Substitutions in a minibinder against ribosomal protein eL31

The target is large ribosomal subunit protein eL31 from a Candidatus Bathyarchaeota archaeon: MSESNEILLSINLTRVKNVPVPDRREVAIRKIREKASKMFKGKNVIISNELNDYIHSNPRRILKGCLKIKAIVEEDEVLLKLP

The starting binder has 94 residues: QRRRVRGLYLIVRFLDDPDPVEVEPGDDEEVFVAVLRQVAGVDPRVNLMARGQVVAVLESRAEEGRYRRMEVNPEARDPEAVAGAQRIVAALRQ

Modelled complex:
Amino acid sequence: MSESNEILLSINLTRVKNVPVPDRREVAIRKIREKASKMFKGKNVIISNELNDYIHSNPRRILKGCLKIKAIVEEDEVLLKLP
Amino acid sequence: QRRRVRGLYLIVRFLDDPDPVEVEPGDDEEVFVAVLRQVAGVDPRVNLMARGQVVAVLESRAEEGRYRRMEVNPEARDPEAVAGAQRIVAALRQ
Repeated sequence: MSESNEILLSINLTRVKNVPVPDRREVAIRKIREKASKMFKGKNVIISNELNDYIHSNPRRILKGCLKIKAIVEEDEVLLKLP
Repeated sequence: QRRRVRGLYLIVRFLDDPDPVEVEPGDDEEVFVAVLRQVAGVDPRVNLMARGQVVAVLESRAEEGRYRRMEVNPEARDPEAVAGAQRIVAALRQ
């Protein structure tokens, strides 16, 4: 399905390594939300359950560099999901 | 009528965050322009990239929804990307 409002983001999360291990997943989520909020000003950022679960289940994977995220951009919101 | 831009992507850096975001709006020129308008003012210098090379640099101020200075590198090695970047810049000026 061709969606002209879908864009692919690569978000660098390597600086999460500077965060104490118990906090890393929450900090990663916060960084993703902050970047999306700044990029899509005026829109409500929604993180899909699948993306949230991926981050919480894969703390080592998210530190390997950039995380690929699909952004579905609507008028008042942007949904962030796995590609 | 939908024009195509091929091989282009964006690098967006936030003023208070050293880690850039790589953005791929796809090959639809209108979507590409809309994304650039959305991020105007977020990064003082947004780079349009093709094949790992800077094809264009777009400058804006944080409080503005537009770009103040836009420069395309006419000698970038991907001439289709250069032409696409030129069309994008022209669209942003309107």

The binder's second strand pairs with the target strand carrying Leu8 and Ser10. The binder loop before it meets target Arg15, Lys35 and Lys38, and the binder's first helix lies against target Ile7, Met39 and Phe40. All structures and binding effects here come from computer prediction, with none measured in a laboratory.

Each variant is built on the best design so far, the incumbent, and compared with it. Residues belong to the binder unless marked as the target's.

1. We begin with Pro20 to Leu, Glu24 to Leu and Asp28 to Asn. Pro20 grazes target Ser10, and Asp28 has no steady partner. Glu24 pairs its backbone with target Leu8, rests against that residue and forms a salt bridge with target Lys68. Relative to the incumbent, predicted binding deteriorates sharply. No reliable bound arrangement emerges. Leucine cannot make the salt bridge, which is one possible cause.

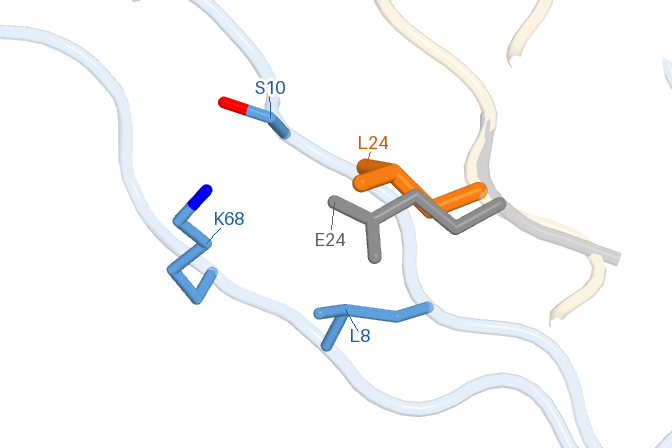
Glu24 to Leu near target Leu8, Ser10 and Lys68, with the old side chain gray, the new one orange and target residues blue. Only one of the repeated predictions is pictured each time, with dashes for its possible hydrogen bonds; the text counts only contacts that most of the models share.

2. Next come Asp28 to Arg, Val31 to Ala and Gln38 to Met. Asp28 is free, Val31 touches target Ser4, and Gln38 lies on target Phe40 while hydrogen bonding to the backbone of target Lys41. Against the incumbent, the predicted advantage goes to the variant. Arg28 forms a salt bridge with target Glu3, Ala31 loses contact, and Met38 keeps only Phe40. Asp17 replaces Asp16 as the partner of target Lys38. The new charge pair may help, as may greasy methionine against an aromatic ring. All three substitutions carry forward.

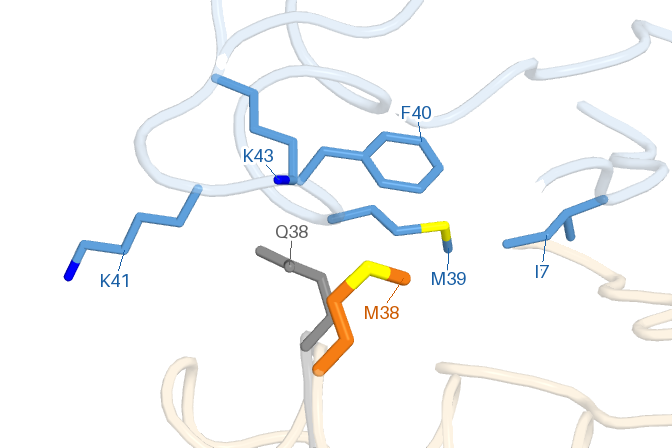
Gln38 to Met near target Met39, Phe40 and Lys41.

3. Now take Glu24 to Met, Pro25 to Glu and Arg28 to Lys. Glu24 pairs with target Lys68 and Arg28 with target Glu3, while Pro25 brushes target Glu6. The predicted effect on binding is strongly detrimental. Met24 keeps its contacts with target Leu8, Glu25 meets target Ile7, and Lys28 hydrogen bonds to target Ser2. Both salt bridges disappear, which plausibly outweighs the new contacts.

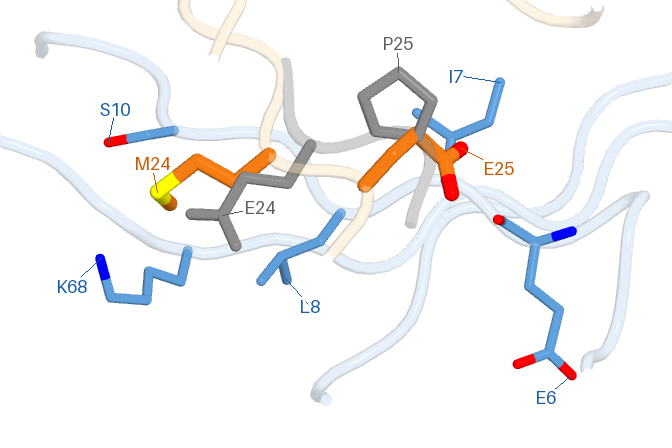
Glu24 to Met and Pro25 to Glu near target Ile7, Leu8 and Lys68.

4. Here we have Leu15 to Ser, Asp19 to Glu and Val39 to Ile. Leu15 and Val39 just reach target Lys38 and Met39, respectively. Asp19 forms a salt bridge with target Arg15 and a backbone hydrogen bond to target Lys35. Predicted binding stays essentially unchanged, so the incumbent remains. Glu19 preserves those links and adds target Lys31, and Ile39 settles against Met39. Ser15 and Pro18 lose contact, so gains and losses may cancel.

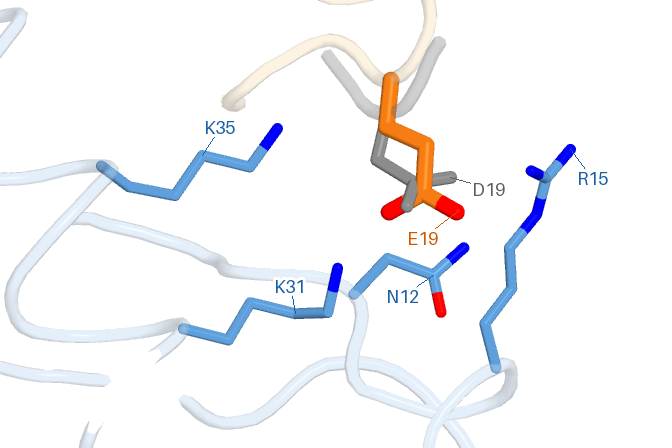
Asp19 to Glu near target Arg15, Lys31 and Lys35.

5. This variant combines Asp17 to Arg, Val21 to Thr and Pro25 to Tyr. Asp17 pairs with target Lys35 and Lys38, Val21 nestles among target Leu9, Lys35 and Met39, and Pro25 skims target Glu6. The incumbent has a large advantage in predicted binding. The variant finds no dependable placement. A positive charge beside lysines and a hydroxyl in a greasy patch are both plausible liabilities.

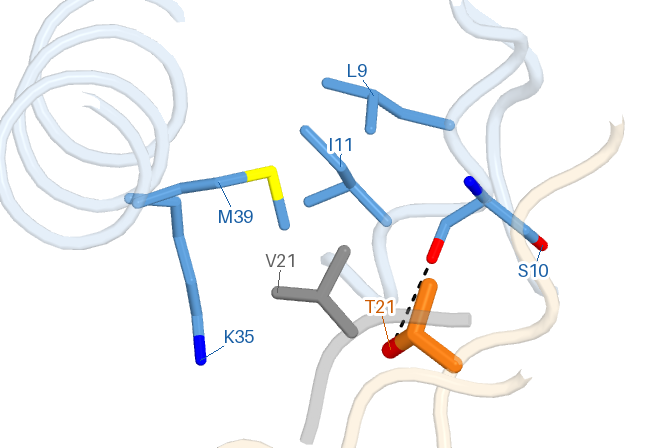
Val21 to Thr near target Leu9, Lys35 and Met39.

6. Consider Pro18 to Asp, Asp43 to Ser and Pro79 to Glu. Only Pro18 touches the target, at Arg15. The modelled effect on binding is about neutral, and nothing is adopted. Asp18 forms a salt bridge with Arg15, Asp16 regains target Lys38, and the other two positions stay free. Extra charge pairs may bring little here, perhaps because Asp19 already engages that arginine.

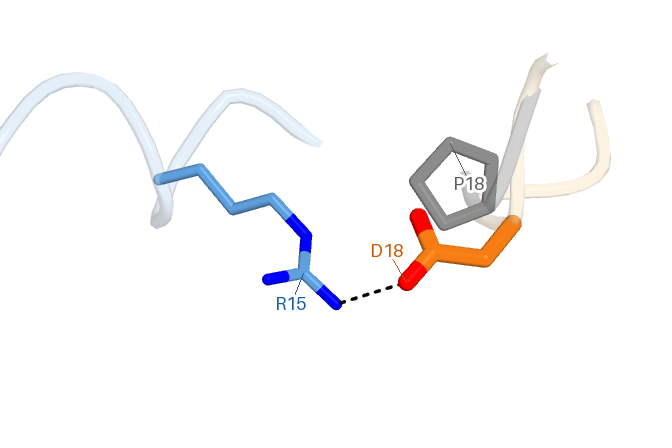
Pro18 to Asp beside target Arg15.

7. We turn to Arg2 to Tyr, Pro18 to Trp and Val42 to Thr. Arg2 has no steady contact, Pro18 leans on target Arg15, and Val42 on target Lys41. Predicted binding falls far below the incumbent's. The complex is too uncertain to assign contacts. Bulky tryptophan could disturb the loop, or threonine could weaken a nonpolar contact.

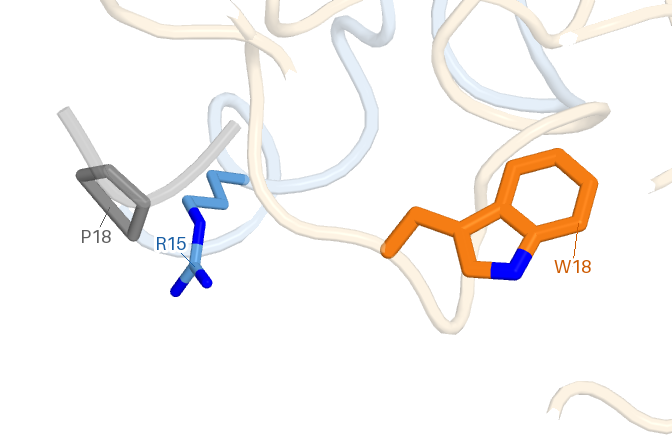
Pro18 to Trp beside target Arg15, with the variant laid onto the earlier design's pose.

8. The substitutions are Asp17 to Glu, Asp19 to Leu and Pro25 to Tyr. The aspartates engage target Arg15, Lys35 and Lys38, while Pro25 lightly touches target Glu6. The predicted comparison heavily favors the incumbent. No trustworthy complex results. Leucine removes the charge facing Arg15, a likely cost, though Tyr25 is shared with variant 5 and may also contribute.

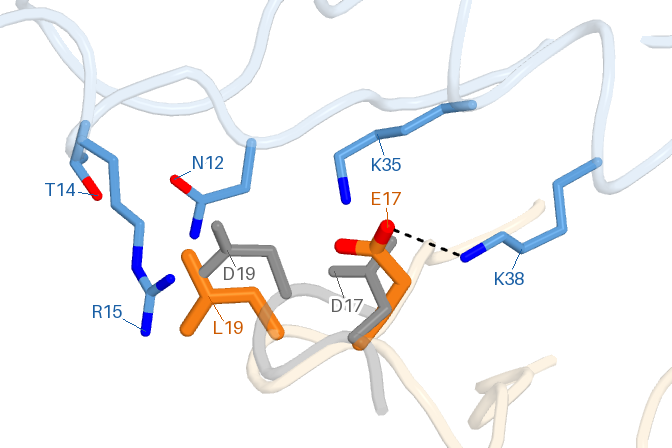
Asp19 to Leu and Asp17 to Glu near target Arg15, Lys35 and Lys38.

9. Along the paired strand, we have Glu22 to Gln, Glu24 to Lys and Pro25 to Gly. Glu22 lies against target Ser10, backbone bonded to backbone, Glu24 engages target Leu8 and Lys68, and Pro25 grazes target Glu6. The expected effect on binding is very unfavorable. The backbone pairing survives, but Gln22 no longer packs against Ser10 and the salt bridge is gone. Lys24 may repel Lys68, and glycine may loosen the strand's end.

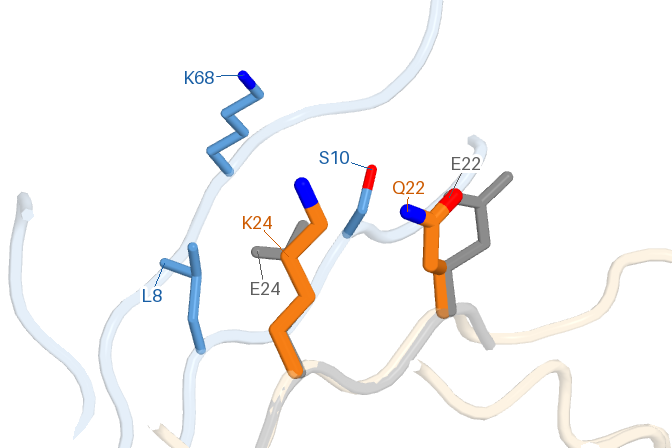
Glu24 to Lys and Glu22 to Gln near target Leu8, Ser10 and Lys68.

10. Val5 to Leu, Arg51 to Gly and Met70 to Pro all replace residues without steady target contacts. Relative to the incumbent, predicted binding deteriorates. The new residues also stay clear of the target, so contacts offer no explanation. Proline, which lacks a backbone hydrogen to donate, might disrupt the binder strand containing position 70.

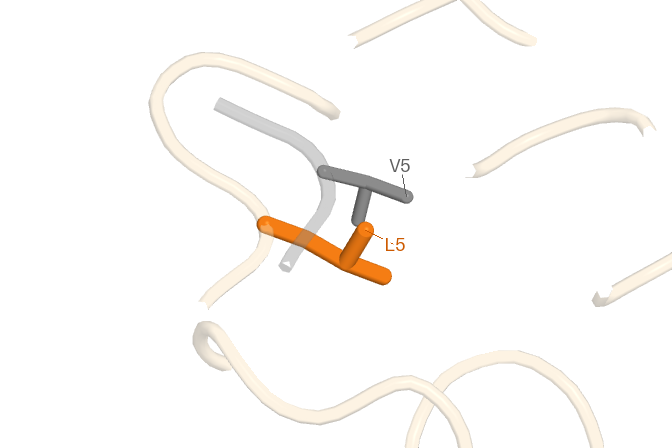
Val5 to Leu, with no target residue close enough to be drawn.

11. Now we see Phe14 to Leu, Leu15 to Ile and Glu22 to Gln. Phe14 sits against target Lys38 and Met39, Leu15 brushes that lysine, and Glu22 pairs with target Ser10. In predicted binding, the variant has the advantage. The contacts are essentially the same and do not explain the gain, although leucine might fit the patch more comfortably. All three substitutions enter the incumbent, and Gln22 now looks a less likely culprit in variant 9.

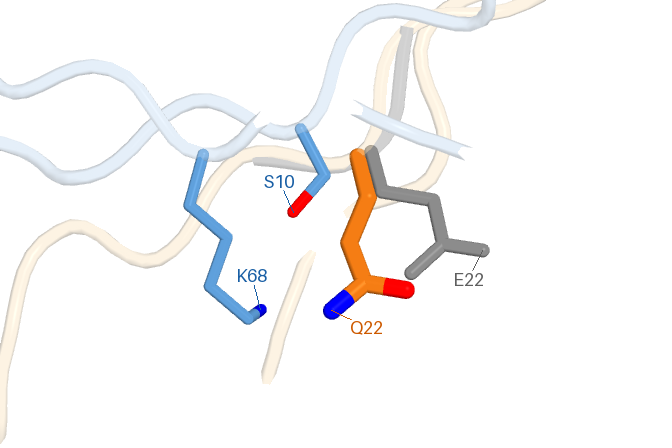
Glu22 to Gln near target Ser10 and Lys68.

12. Next are Pro18 to Arg, Gln22 to Arg and Arg28 to Tyr. Pro18 contacts target Arg15, Gln22 pairs with target Ser10, and Arg28 now only just reaches target Glu3. The predicted effect is roughly neutral, leaving the incumbent in place. Arg18 stays against Arg15 despite the like charge, Arg22 retains the Ser10 contacts, Tyr28 is free, and Met38 gains target Val73. Positions 18, 22 and 28 appear fairly tolerant.

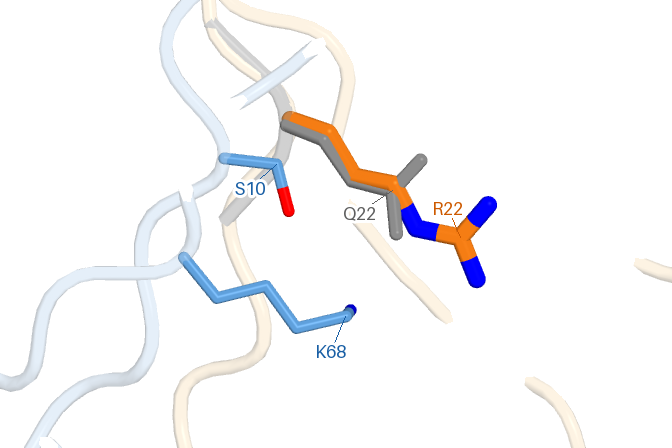
Gln22 to Arg near target Ser10 and Lys68.

13. Take Asp19 to Gln, Gln22 to Leu and Met38 to Tyr. Asp19 engages target Arg15 and Lys35, Gln22 target Ser10, and Met38 target Phe40. Modelled binding weakens relative to the incumbent. Gln19 keeps the backbone bond but loses the salt bridge, and Leu22 keeps only its backbone bond. Tyr38 adds target Lys43 and Val73, yet that broader contact apparently fails to compensate.

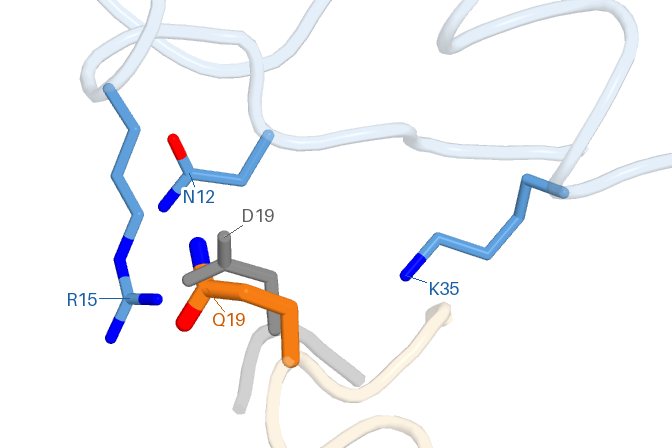
Asp19 to Gln near target Asn12, Arg15 and Lys35.

14. Here are Pro18 to Leu, Asp19 to Trp and Gln22 to Thr. The first two positions meet target Arg15, with Asp19 also bonded to target Lys35, and Gln22 lies along target Ser10. The predicted advantage lies overwhelmingly with the incumbent. Leu18 hardly reaches Arg15, Thr22 retains just its backbone bond, and Trp19 trades its links for contact with target Asn12. Losing the loop's polar anchoring probably matters most.

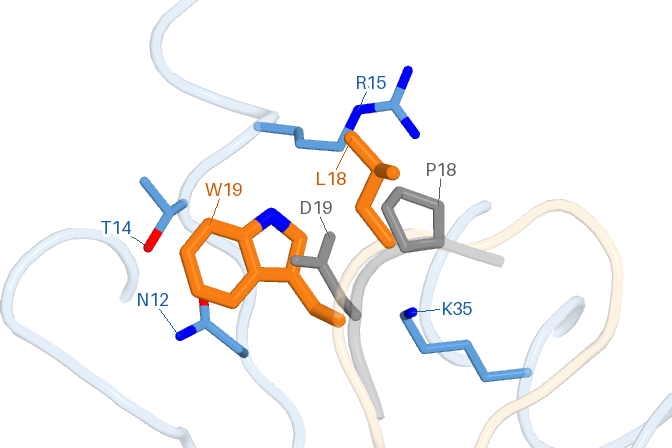
Asp19 to Trp and Pro18 to Leu near target Asn12, Arg15 and Lys35.

15. This variant carries Asp19 to Glu, Glu24 to Lys and Arg28 to Val. Asp19 pairs with target Arg15, Glu24 engages target Leu8 and Lys68, and Arg28 skims target Glu3. The computed effect on binding is detrimental. Glu19 forms salt bridges with target Arg15, Lys31 and Lys35, but Lys24 keeps only its backbone bond, and Pro18 and Val28 are out of contact. Since variant 4 tolerates Glu19, the charge reversal at 24 is the likelier cause.

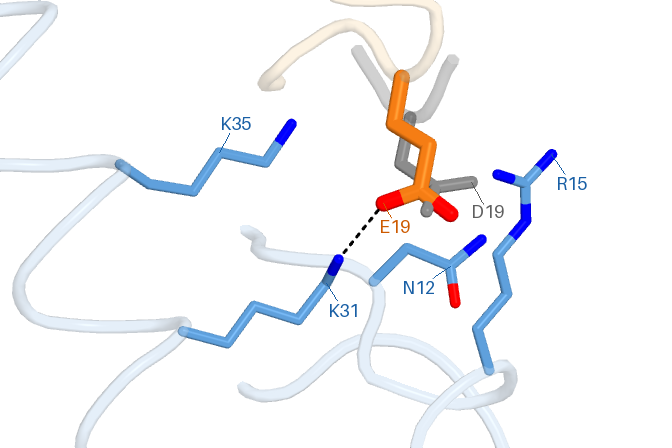
Asp19 to Glu near target Arg15, Lys31 and Lys35.

16. Consider Pro18 to Ala, Asp19 to Glu and Val39 to Leu. Pro18 and Asp19 both meet target Arg15, and Val39 grazes target Met39. Predicted binding persists about unchanged, and the incumbent stays. Ala18 loses contact, Glu19 preserves the salt bridge and backbone bond, Leu39 rests on Met39, and Gln22 eases off target Ser10. Either acid seems to serve at 19.

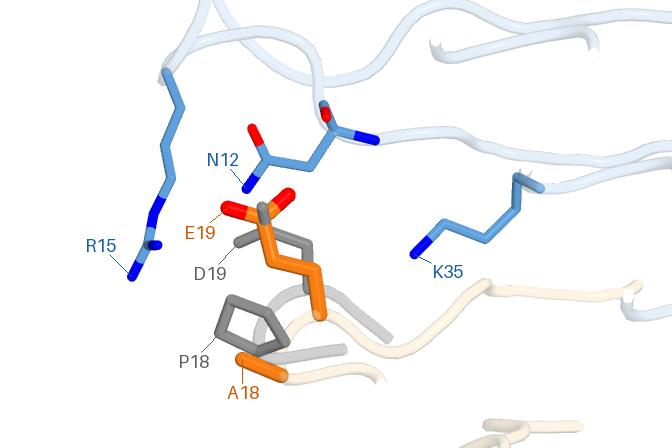
Asp19 to Glu and Pro18 to Ala near target Arg15 and Lys35.

17. We come to Pro18 to Gly, Val21 to Arg and Glu30 to Arg. Pro18 touches target Arg15, Val21 sits among target Leu9, Lys35 and Met39, and Glu30 is free. The prediction favors the incumbent by a wide margin. The variant has no convincing bound position. A long, charged arginine probably suits valine's nonpolar niche poorly, and glycine may slacken the loop.

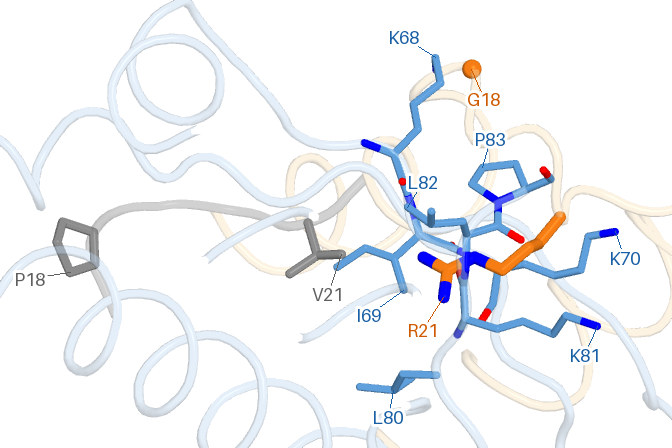
Val21 to Arg and Pro18 to Gly, laid onto the earlier design's pose, with target residues including Lys68, Lys70 and Leu82.

18. Now take Asp19 to Ser, Pro20 to Phe and Glu24 to Asp. Asp19 pairs with target Arg15, Pro20 brushes target Ser10, and Glu24 reaches target Lys68. The predicted effect on binding is severely detrimental. Placement on the target is uncertain. Serine removes one charge and aspartate shortens the reach of the other, so both salt bridges may suffer.

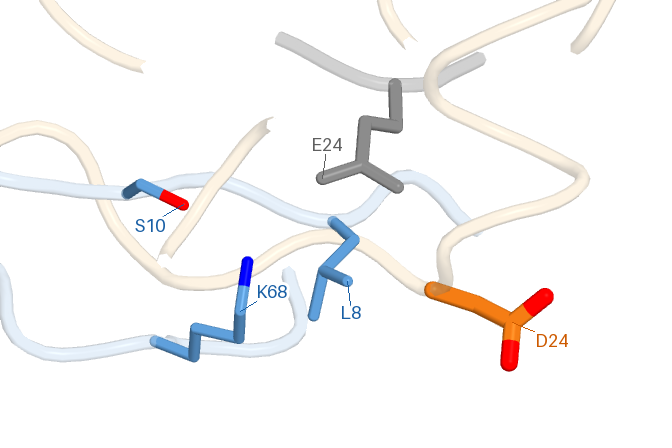
Glu24 to Asp near target Leu8, Ser10 and Lys68, with the variant laid onto the earlier design's pose.

19. Here we have Leu14 to Ala, Glu24 to Asp and Glu30 to Asp. Leu14 lies against target Lys38 and Met39, Glu24 engages target Leu8 and Lys68, and Glu30 has no partner. Relative to the incumbent, predicted binding drops steeply. Ala14 loses contact, Asp30 stays free, and Asp24 retains only its backbone bond. Both interface side chains seem too short, despite new contacts elsewhere, such as Val12 against target Met39.

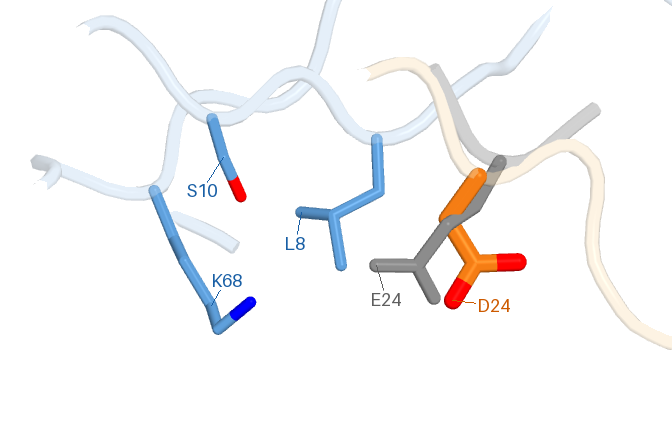
Glu24 to Asp near target Leu8, Ser10 and Lys68.

The best design overall is variant 11, carrying Leu14, Ile15, Gln22, Arg28, Ala31 and Met38. It has a confidently modelled interface and is predicted to bind far better than the start: QRRRVRGLYLIVRLIDDPDPVQVEPGDREEAFVAVLRMVAGVDPRVNLMARGQVVAVLESRAEEGRYRRMEVNPEARDPEAVAGAQRIVAALRQ

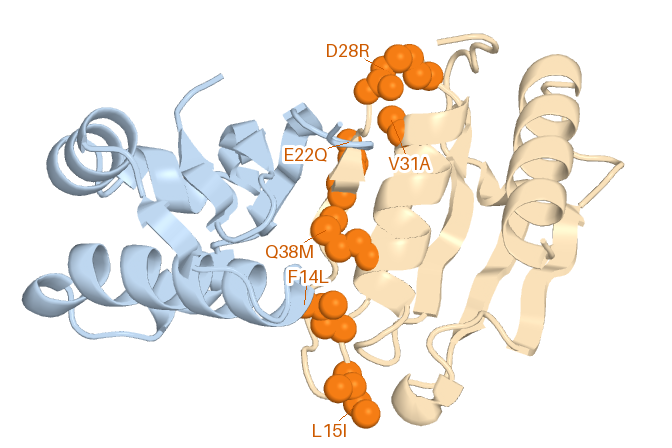
The whole final complex, with the target pale blue, the binder pale orange and side chains that differ from the start as orange spheres.

What does this target want? Substitutions always come in groups, so individual roles are inferred. The predictions favor a binder strand whose backbone at 22 and 24 pairs with target Ser10 and Leu8, with an acid at each end. Position 24 favors glutamate, long enough to reach target Lys68, and position 19 takes aspartate or glutamate against target Arg15. Asp17 adds a charge pair with target Lys35.

They also favor nonpolar side chains, with Leu14, Val21 and Val23 around target Met39, Val35 against target Ile7, Met38 against target Phe40 and Val42 against target Lys41. Side chains at 18, 22 and 28 have more latitude. The predictions argue against removing either anchoring acid, shortening 14 or 24, or making 21 polar. Replacing Asp17, Pro20 or Pro25, or putting proline in a binder strand, also warrants caution, and extra contacts alone do not reliably improve predicted binding.